The target was a bacterial diamine N-acetyltransferase, an enzyme that transfers acetyl groups from acetyl-CoA to amines. The site combined strands and a loop near its N-terminus with neighbouring helices, offering both hydrophobic and charged side chains to an antibody Fv.

Target: MSRLRELKLCDLEYMYEIINEPEVASNFLFTRYPFSKESLEAFIKNSWRNTKDVHYAIVNGNDEYIGTVSLKNINYIDKNAEYAIVVRKKYWGQKYAYEATKAIINYGFDKLNLNKIYLNVLSSNTRANLFYEKFGFIKEAIFKEHVYINGKYEDLVWFSIFKKSY

Starting Fv: VH: EVQLVESGGGLVQPGGSLRLSCAASGFIFSKYALDWVRQAPGKGLEWVADVFSLFDSTIYNQRFKGRFTLSVDRSKNTLYLQMNSLRAEDTAVYYCAREERPSEGYAYWGQGTLVTVSS VL: DIQMTQSPSSLSASVGDRVTITCKASQDINKFLAWYQQKPGKAPKLLIYSATSLQTGVPSRFSGSGSGTDFTLTISSLQPEDFATYYCQQVLKKPYTFGQGTKVEIK

Predicted starting complex, target first:
């Protein structure tokens, strides 16, 4: 069963592993550039006081780091935020992503009183697209050739979920 | 000012149950993990469990094998420790403590509450 | 579980003495170690976090050193109020574990 908590400095080694995992790097925009352990440490420390972005560690019953789930660019006036998730490859295909997504969406709607939570994903990321559709996100747009990644231009799919339909 | 106040300790027979409370004030309850740490008379410190109350995320020391359960009441900023099937070795002072910036230990402790398990 | 072993289990010293307490972890815990002081009938008081960082309000005669598996708490000039039991704690991996304690007695 997944649990969410604040990021901790001991999570750094696992976060570094994720950023350098080839299958993760090919599917996420934030991993297109190398990150140092120093920049990851700064990211963790910033997460403890940042109010525009919230980041939480996904952990198991032994407090082992599984991944990070986030709400970013939180707009407290227009009541929307961008969702993001990353999970260590060894934990793909288990219910961690689903449970963490449910928890962060509930947090966004119930505690932050958001109206809308959105995300974007590469059109070619079949696993993620299927996951978001099954979870209940609505496909709002396809931005053609919106990003350059892995040596080519890729379409970006825009998904949203609304409090009233949740 | 940060305060943690334990209560609910007392004398209980082996096999009995007891619920401890930790009332928290002076900080945003949902932004910190809170821990139970116990100390048998004349002995060292033992970590029992913690919770990150924003998501009700609980982690237990497996030594207690499901006999102890955490819960929170966010409306009262209170953490509870339900202890069942108590044994003589559970006799201890039970402290509530706040984790500082995950991984930095406990800068704030309650005064502790004594649990005595005796016939 | 990570085992924390303190040495010595007790010691007697005079005011003004330099006191050294060691703590050994059963596996590499990097810098994820805290030191506490506990006086009879009181909750523990945090002295050192992250192995070497002095907690706010703690006198500078206390210092911590080490990383990995071997850690040391030093009191450079023992004072009468330093009569207490001292604990190390690893905070890398749950269950968090403490050393068995070192009782410092003043002659």
């Amino acid at each position: 069963m997944s649990r969410l908590r604040e990021l901790k400095l001991c999570d750094l080694e696992y976060m570094y592993e994720i950023i350098n995992e080839p299958e993760v790097a090919s599917n996420f925009l934030f991993t297109r550039y190398p990150f140092s352990k120093e920049s990851l440490e700064a990211f963790i420390k910033n997460s403890w006081r940042n109010t525009k972005d919230v980041h939480y560690a996904i952990v198991n019953g032994n407090d082992e780091y599984i991944g990070t789930v986030s709400l970013k660019n939180i707009n407290y006036i227009d009541k929307n935020a961008e969702y993001a998730i990353v999970v260590r490859k060894k934990y793909w295909g288990q219910k961690y992503a689903y449970e963490a997504t449910k928890a962060i969406i509930n947090y966004g709607f119930d505690k932050l009183n958001l109206n809308k939570i959105y995300l974007n994903v590469l059109s070619s990321n079949t696993r993620a697209n299927l996951f978001y559709e099954k979870f209940g996100f609505i496909k709002e747009a396809i931005f053609k050739e919106h990003v350059y990644i892995n040596g080519k231009y890729e379409d970006l799919v825009w998904f949203s979920i609304f409090k009233k339909s949740y | 000012e940060v305060q943690l106040v334990e209560s609910g300790g007392g004398l209980v027979q082996p096999g009995g149950s007891l619920r401890l409370s930790c009332a928290a004030s002076g900080f945003i309850f949902s932004k910190y993990a809170l821990d139970w740490v116990r100390q048998a008379p004349g002995k060292g410190l033992e970590w029992v469990a913690d919770v990150f109350s924003l998501f009700d995320s609980t982690i237990y020391n497996q030594r207690f094998k499901g006999r102890f359960t955490l819960s929170v009441d966010r409306s009262k900023n209170t953490l509870y420790l339900q202890m069942n099937s108590l044994r003589a070795e559970d006799t201890a002072v039970y402290y509530c403590a706040r984790e500082e910036r995950p991984s930095e230990g406990y800068a704030y402790w309650g005064q502790g509450t004594l649990v005595t398990v005796s016939s | 579980d990570i085992q924390m072993t303190q040495s010595p289990s007790s010691l007697s010293a005079s005011v003004g003495d330099r006191v050294t307490i060691t703590c050994k972890a059963s596996q590499d815990i990097n810098k994820f170690l805290a030191w506490y002081q506990q006086k009879p009938g009181k909750a523990p008081k945090l002295l050192i976090y992250s192995a070497t960082s002095l907690q706010t309000g703690v006198p500078s005669r206390f210092s911590g050193s080490g990383s990995g598996t071997d850690f040391t708490l030093t009191i450079s000039s023992l004072q009468p109020e330093d009569f207490a039991t001292y604990y190390c704690q690893q905070v890398l991996k749950k269950p968090y574990t403490f050393g068995q304690g070192t009782k410092v007695e003043i002659k």

All structures and effects described here came from computational prediction, and none was measured. Numbering is sequential along each chain and follows no antibody scheme. Each mutant was built on and compared with the template, meaning the best design up to that point.

## Mutant 1: CDR-H3

Heavy-chain Ser103Thr added a methyl group to a residue that only grazed target Lys8. The mutant was predicted to bind more weakly and was dropped. Thr103 kept no steady contact with the target, and its branched side chain may have suited the loop poorly.

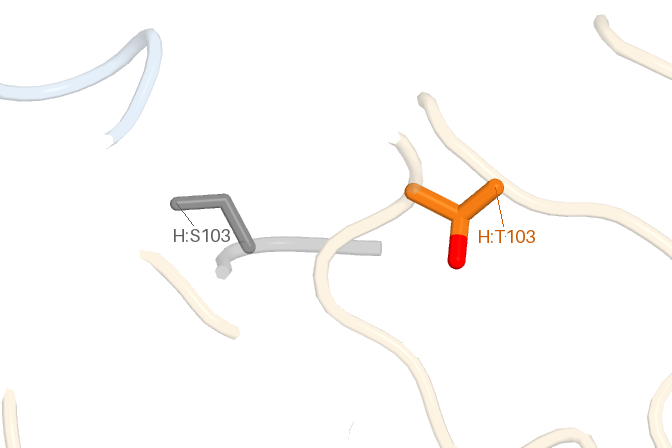
Heavy-chain Ser103Thr, with the old binder overlaid on the new pose, the old side chain gray and the new one orange; target residues, blue elsewhere, are too distant to appear. Each close-up shows one of several predicted models, with close polar atoms joined by dashes; the discussion ignores those that don't recur across predictions.

## Mutant 2: CDR-H2 and H3

Heavy-chain Phe52Val and Ser103Gln came together. Phe52 had rested against target Arg5, Glu6 and Tyr56, while Ser103 brushed Lys8. A large predicted loss followed, and the Fv could no longer be placed reliably. Valine probably could not cover the surface the ring had, although Gln103 may also have contributed.

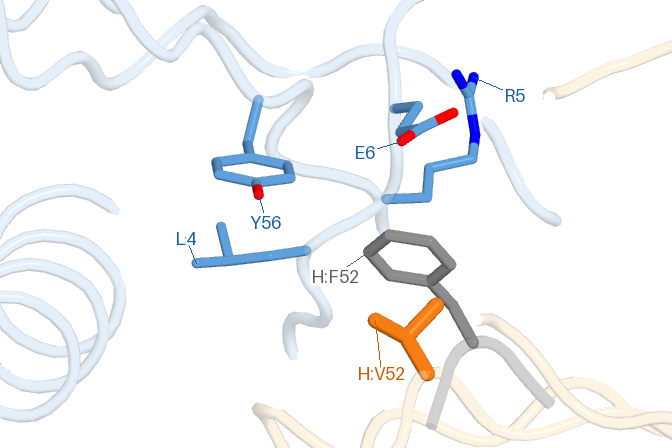
Heavy-chain Phe52Val with target Leu4, Arg5, Glu6 and Tyr56.

## Mutant 3: CDR-H3 and L1

Heavy-chain Arg101Pro replaced a residue lying against target Trp48, and light-chain Lys31Arg replaced one without a stable partner. The pair ranked worse. Pro101 still touched Trp48, Arg31 formed a salt bridge with target Glu41, and heavy-chain Pro102 reached target Leu9. These contacts did not explain the loss, though consecutive prolines might have strained the loop.

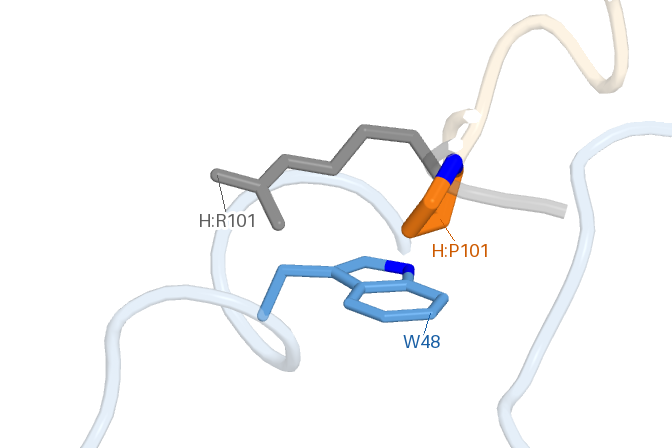
Heavy-chain Arg101Pro beside target Trp48.

## Mutant 4: CDR-H2 and H3

Heavy-chain Phe52Tyr put a hydroxyl on the ring contacting target Arg5, Glu6 and Tyr56, while heavy-chain Ser103Asn enlarged the residue skimming Lys8. This mutant was predicted to bind worse. Yet Tyr52 kept the same partners, and Asn103 packed against target Lys8 and hydrogen-bonded to the Leu9 backbone. Burying polar groups may have cost more than the new bond returned.

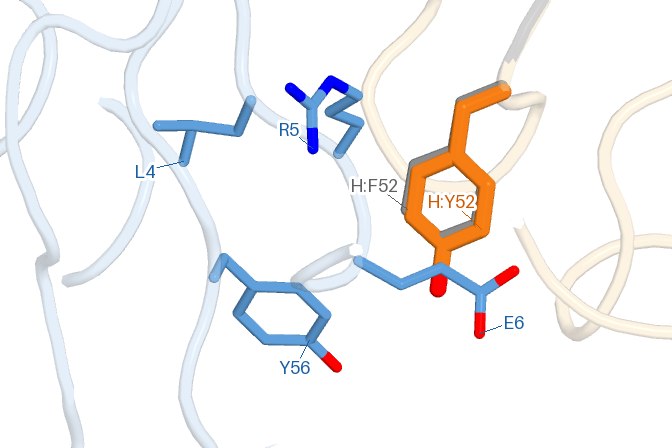
Heavy-chain Phe52Tyr with target Leu4, Arg5, Glu6 and Tyr56.

## Mutant 5: CDR-H1

Heavy-chain Ala33Ser changed a residue with no consistent target contact. It gave a predicted gain and became the template. Ser33 touched target Glu6 only lightly, but a small hydroxyl plausibly made a better neighbour for that carboxylate than a methyl group.

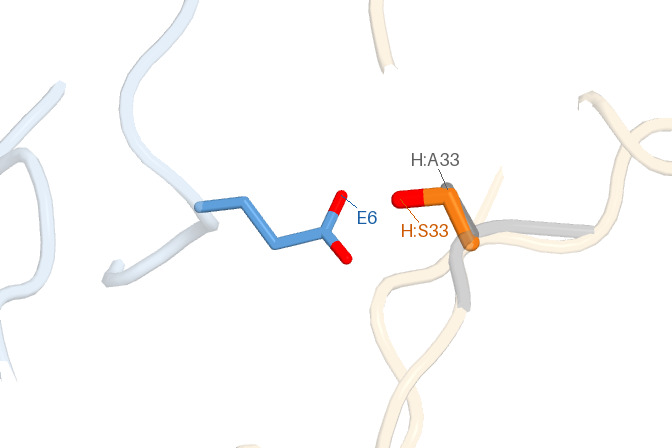
Heavy-chain Ala33Ser beside target Glu6.

## Mutant 6: CDR-H1 and H2

The heavy-chain substitutions were Lys31Arg, Phe55Leu and Thr58Val. Lys31 had grazed target Glu6, Phe55 had nestled among Leu4, Tyr56, Ala103 and Tyr107, and the Thr58 backbone had hydrogen-bonded to Arg3. The mutant ranked far worse, with no dependable binding geometry. Losing the Phe55 ring was a likely cause, but the three effects could not be separated.

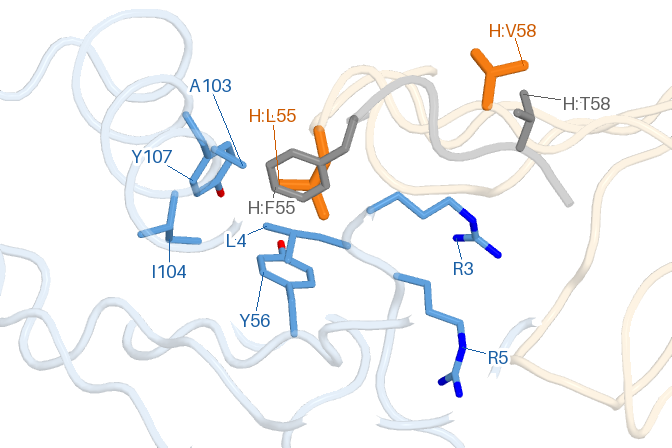
Heavy-chain Phe55Leu and Thr58Val with target residues including Arg3, Leu4, Tyr56 and Tyr107.

## Mutant 7: CDR-H1 and H2

Heavy-chain Tyr32Asn, Phe52His and Ser57Trp were combined. Tyr32 had brushed target Glu6, Phe52 had covered Arg5, Glu6 and Tyr56, and Ser57 had touched Arg3 while hydrogen-bonding to the Leu4 backbone. The predicted loss was large, and the pose became uncertain. Tryptophan may have been too bulky beside the target strand, or histidine too polar at position 52.

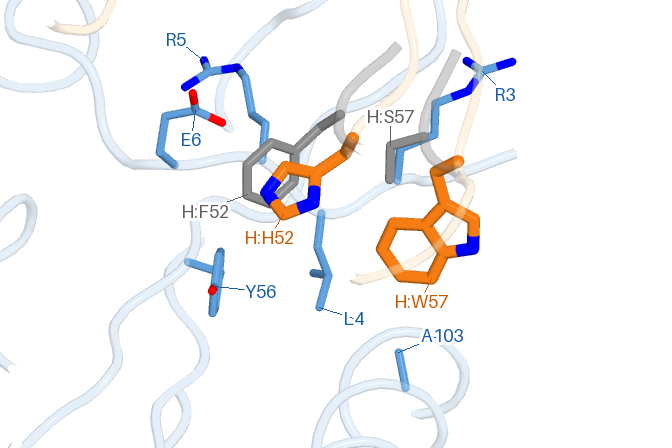
Heavy-chain Ser57Trp and Phe52His with target Arg3 through Glu6, Tyr56 and Ala103.

## Mutant 8: CDR-H2 and H3

Heavy-chain Thr58Lys and Arg101Asn altered, respectively, a residue bonded through its backbone to target Arg3 and one leaning on Trp48. Predicted to bind more tightly, this mutant became the template. Both contacts survived, and Asn101 added a hydrogen bond to target Arg49. Removing a positive charge near that arginine may have helped, though Lys58 could equally have mattered.

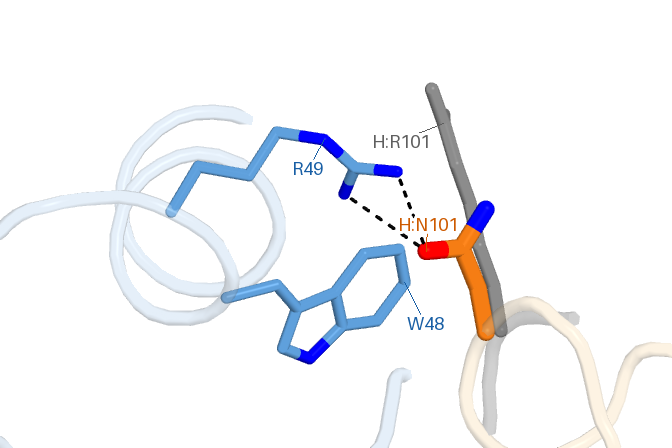
Heavy-chain Arg101Asn with target Trp48 and Arg49.

## Mutant 9: CDR-H2 and L3

Heavy-chain Leu54Ile was paired with light-chain Tyr96Arg. Leu54 had lain against target Tyr56 and Tyr107, and Tyr96 had hydrogen-bonded to target Lys8. The result was predicted to bind much more weakly. Ile54 kept only Tyr107, and Arg96 put a positive charge beside Lys8. Heavy-chain Ile59 also lost target Gly61, although light-chain Leu92 settled against Cys10. Charge repulsion and poorer packing were both plausible causes.

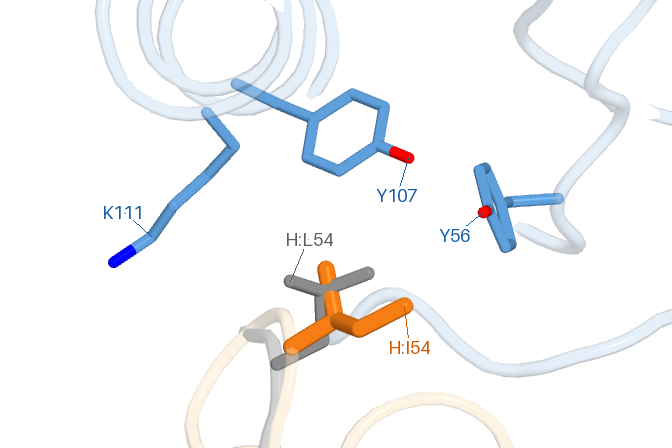
Heavy-chain Leu54Ile with target Tyr56, Tyr107 and Lys111.

## Mutant 10: CDR-H3, L1 and L3

Heavy-chain Ser103Gly came with light-chain Asn30Lys and Leu92Asn. Ser103 and Leu92 had made glancing contact with target Lys8 and Cys10, respectively, while Asn30 had no steady partner. The mutant ranked better, and all three substitutions entered the template.

Gly103 and Asn92 remained marginal contacts, but light-chain Lys30 formed a salt bridge with target Glu13, and its neighbour Lys31 formed one with Glu41. Charge pairing was an attractive explanation, though no substitution was tested alone.

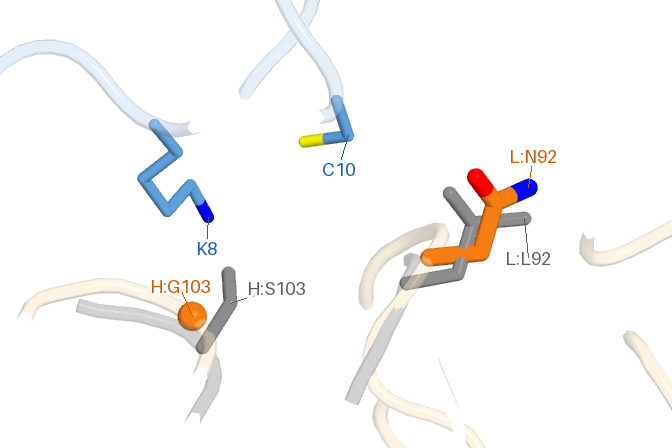
Heavy-chain Ser103Gly and light-chain Leu92Asn with target Lys8 and Cys10.

## Mutant 11: CDR-H3

Heavy-chain Asn101Ser shortened a residue that, in this template, touched target Trp48 but no longer bonded to Arg49. Predicted binding was essentially unchanged, so Asn101 stayed. Ser101 also contacted Trp48, and heavy-chain Ser33 gained a hydrogen bond to target Glu6. Either small polar residue apparently sufficed at position 101.

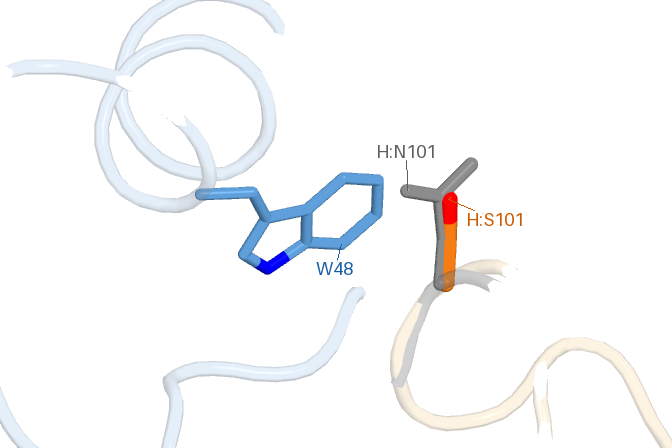
Heavy-chain Asn101Ser beside target Trp48.

## Mutant 12: CDR-H2

Heavy-chain Phe55Arg replaced the ring seated among target Leu4, Tyr56, Ala103 and Tyr107. On its own, it caused a large predicted loss and left no trustworthy pose. That largely hydrophobic patch probably could not compensate for stripping water from a charged group.

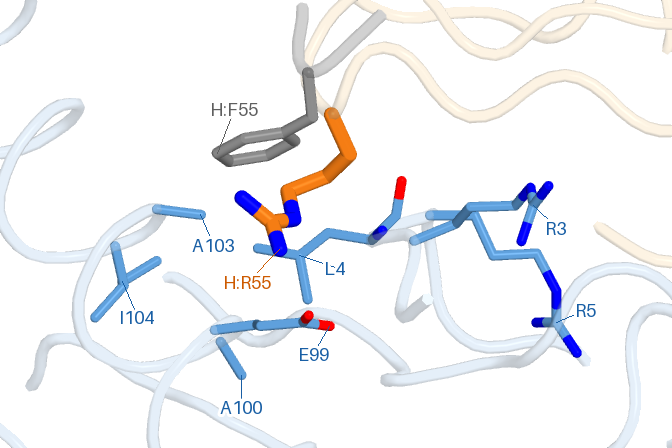
Heavy-chain Phe55Arg overlaid on the earlier design's pose, with target residues including Leu4, Glu99, Ala103 and Ile104.

## Mutant 13: CDR-H2 and L1

Heavy-chain Phe52Met and Phe55Ile were joined by light-chain Phe32Leu. The heavy-chain rings had covered the patch around target Tyr56, while Phe32 had rested on target Leu9 and Cys10. This combination was predicted to bind far worse.

Met52 retained only target Glu6, Ile55 lost Ala103, and Leu32 lost Leu9. Heavy-chain Leu54, Ser57 and Ile59 also shed packing contacts. New hydrogen bonds, from heavy-chain Ser33 to target Glu6 and from the light-chain Val91 and Asn92 backbones to Lys8, did not compensate. Hydrophobicity alone seemed insufficient without the size and flat shape of at least some of these rings.

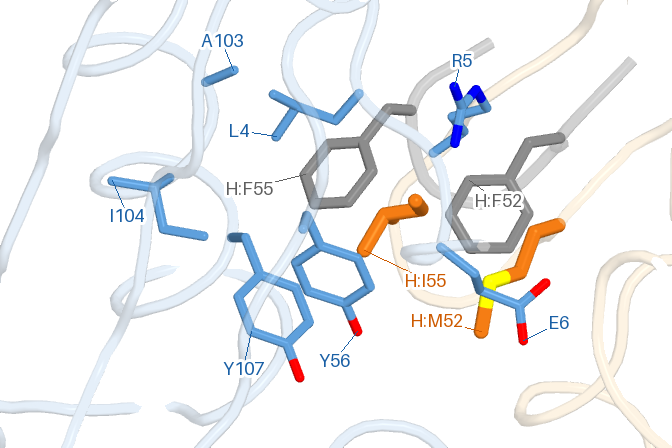
Heavy-chain Phe55Ile and Phe52Met with target residues including Leu4, Glu6, Tyr56 and Tyr107.

## Mutant 14: CDR-H2, H3 and L3

Heavy-chain Phe52Tyr and Gly103Asn accompanied light-chain Val91Leu. Phe52 had contacted target Arg5, Glu6 and Tyr56, Gly103 had skimmed Lys8, and Val91 had no lasting contact. The mutant ranked worse and was set aside.

Tyr52 and Asn103 made the same contacts as in mutant 4, and Leu91 found no partner. Light-chain Lys31 came near the like-charged target Lys45, and heavy-chain Ile59 lost Arg3. The repeated loss cast suspicion on Tyr52 or Asn103 without distinguishing them.

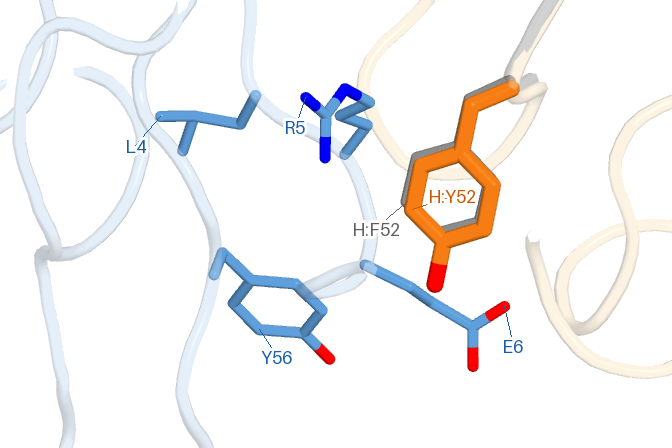
Heavy-chain Phe52Tyr alongside target Leu4, Arg5, Glu6 and Tyr56.

## What the predictions favored

Mutant 10 was the best design and ranked far better than the starting Fv. It carried heavy-chain Ala33Ser, Thr58Lys, Arg101Asn and Ser103Gly, plus light-chain Asn30Lys and Leu92Asn.

Final Fv: VH: EVQLVESGGGLVQPGGSLRLSCAASGFIFSKYSLDWVRQAPGKGLEWVADVFSLFDSKIYNQRFKGRFTLSVDRSKNTLYLQMNSLRAEDTAVYYCAREENPGEGYAYWGQGTLVTVSS VL: DIQMTQSPSSLSASVGDRVTITCKASQDIKKFLAWYQQKPGKAPKLLIYSATSLQTGVPSRFSGSGSGTDFTLTISSLQPEDFATYYCQQVNKKPYTFGQGTKVEIK

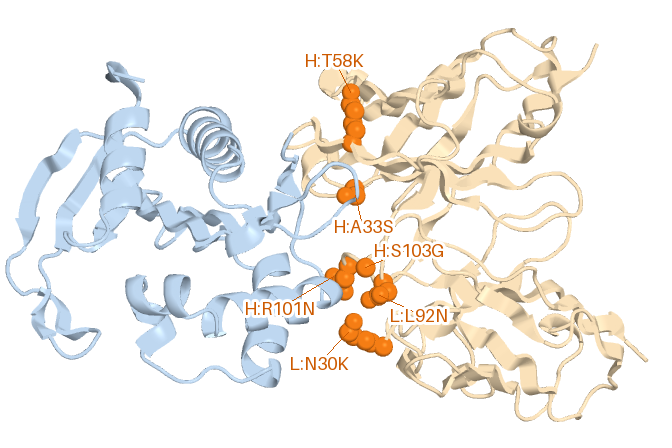
The final complex, with the target pale blue, the binder pale orange and side chains that differ from the start as orange spheres.

The predictions favored preserving the heavy-chain core: phenylalanines at 52 and 55 and leucine at 54 over the patch around target Tyr56 and Tyr107, with Ser57, the backbone at 58 and Ile59 beside target Arg3. Heavy-chain Pro102 against target Trp48, light-chain Phe32 on Leu9 and Cys10, and light-chain Tyr96 bonded to Lys8 extended that surface.

Predicted gains came around this core, in designs with serine at heavy-chain 33, a small polar residue at 101, glycine at 103, and light-chain lysines at 30 and 31 facing target Glu13 and Glu41. Of these, only Ser33 was shown to help by itself.

The clearest things to avoid were arginine at heavy-chain 55 and threonine at 103. Combined mutants also argued against replacing the interface phenylalanines, adding bulk at heavy-chain 57, or placing more positive charge beside target Lys8.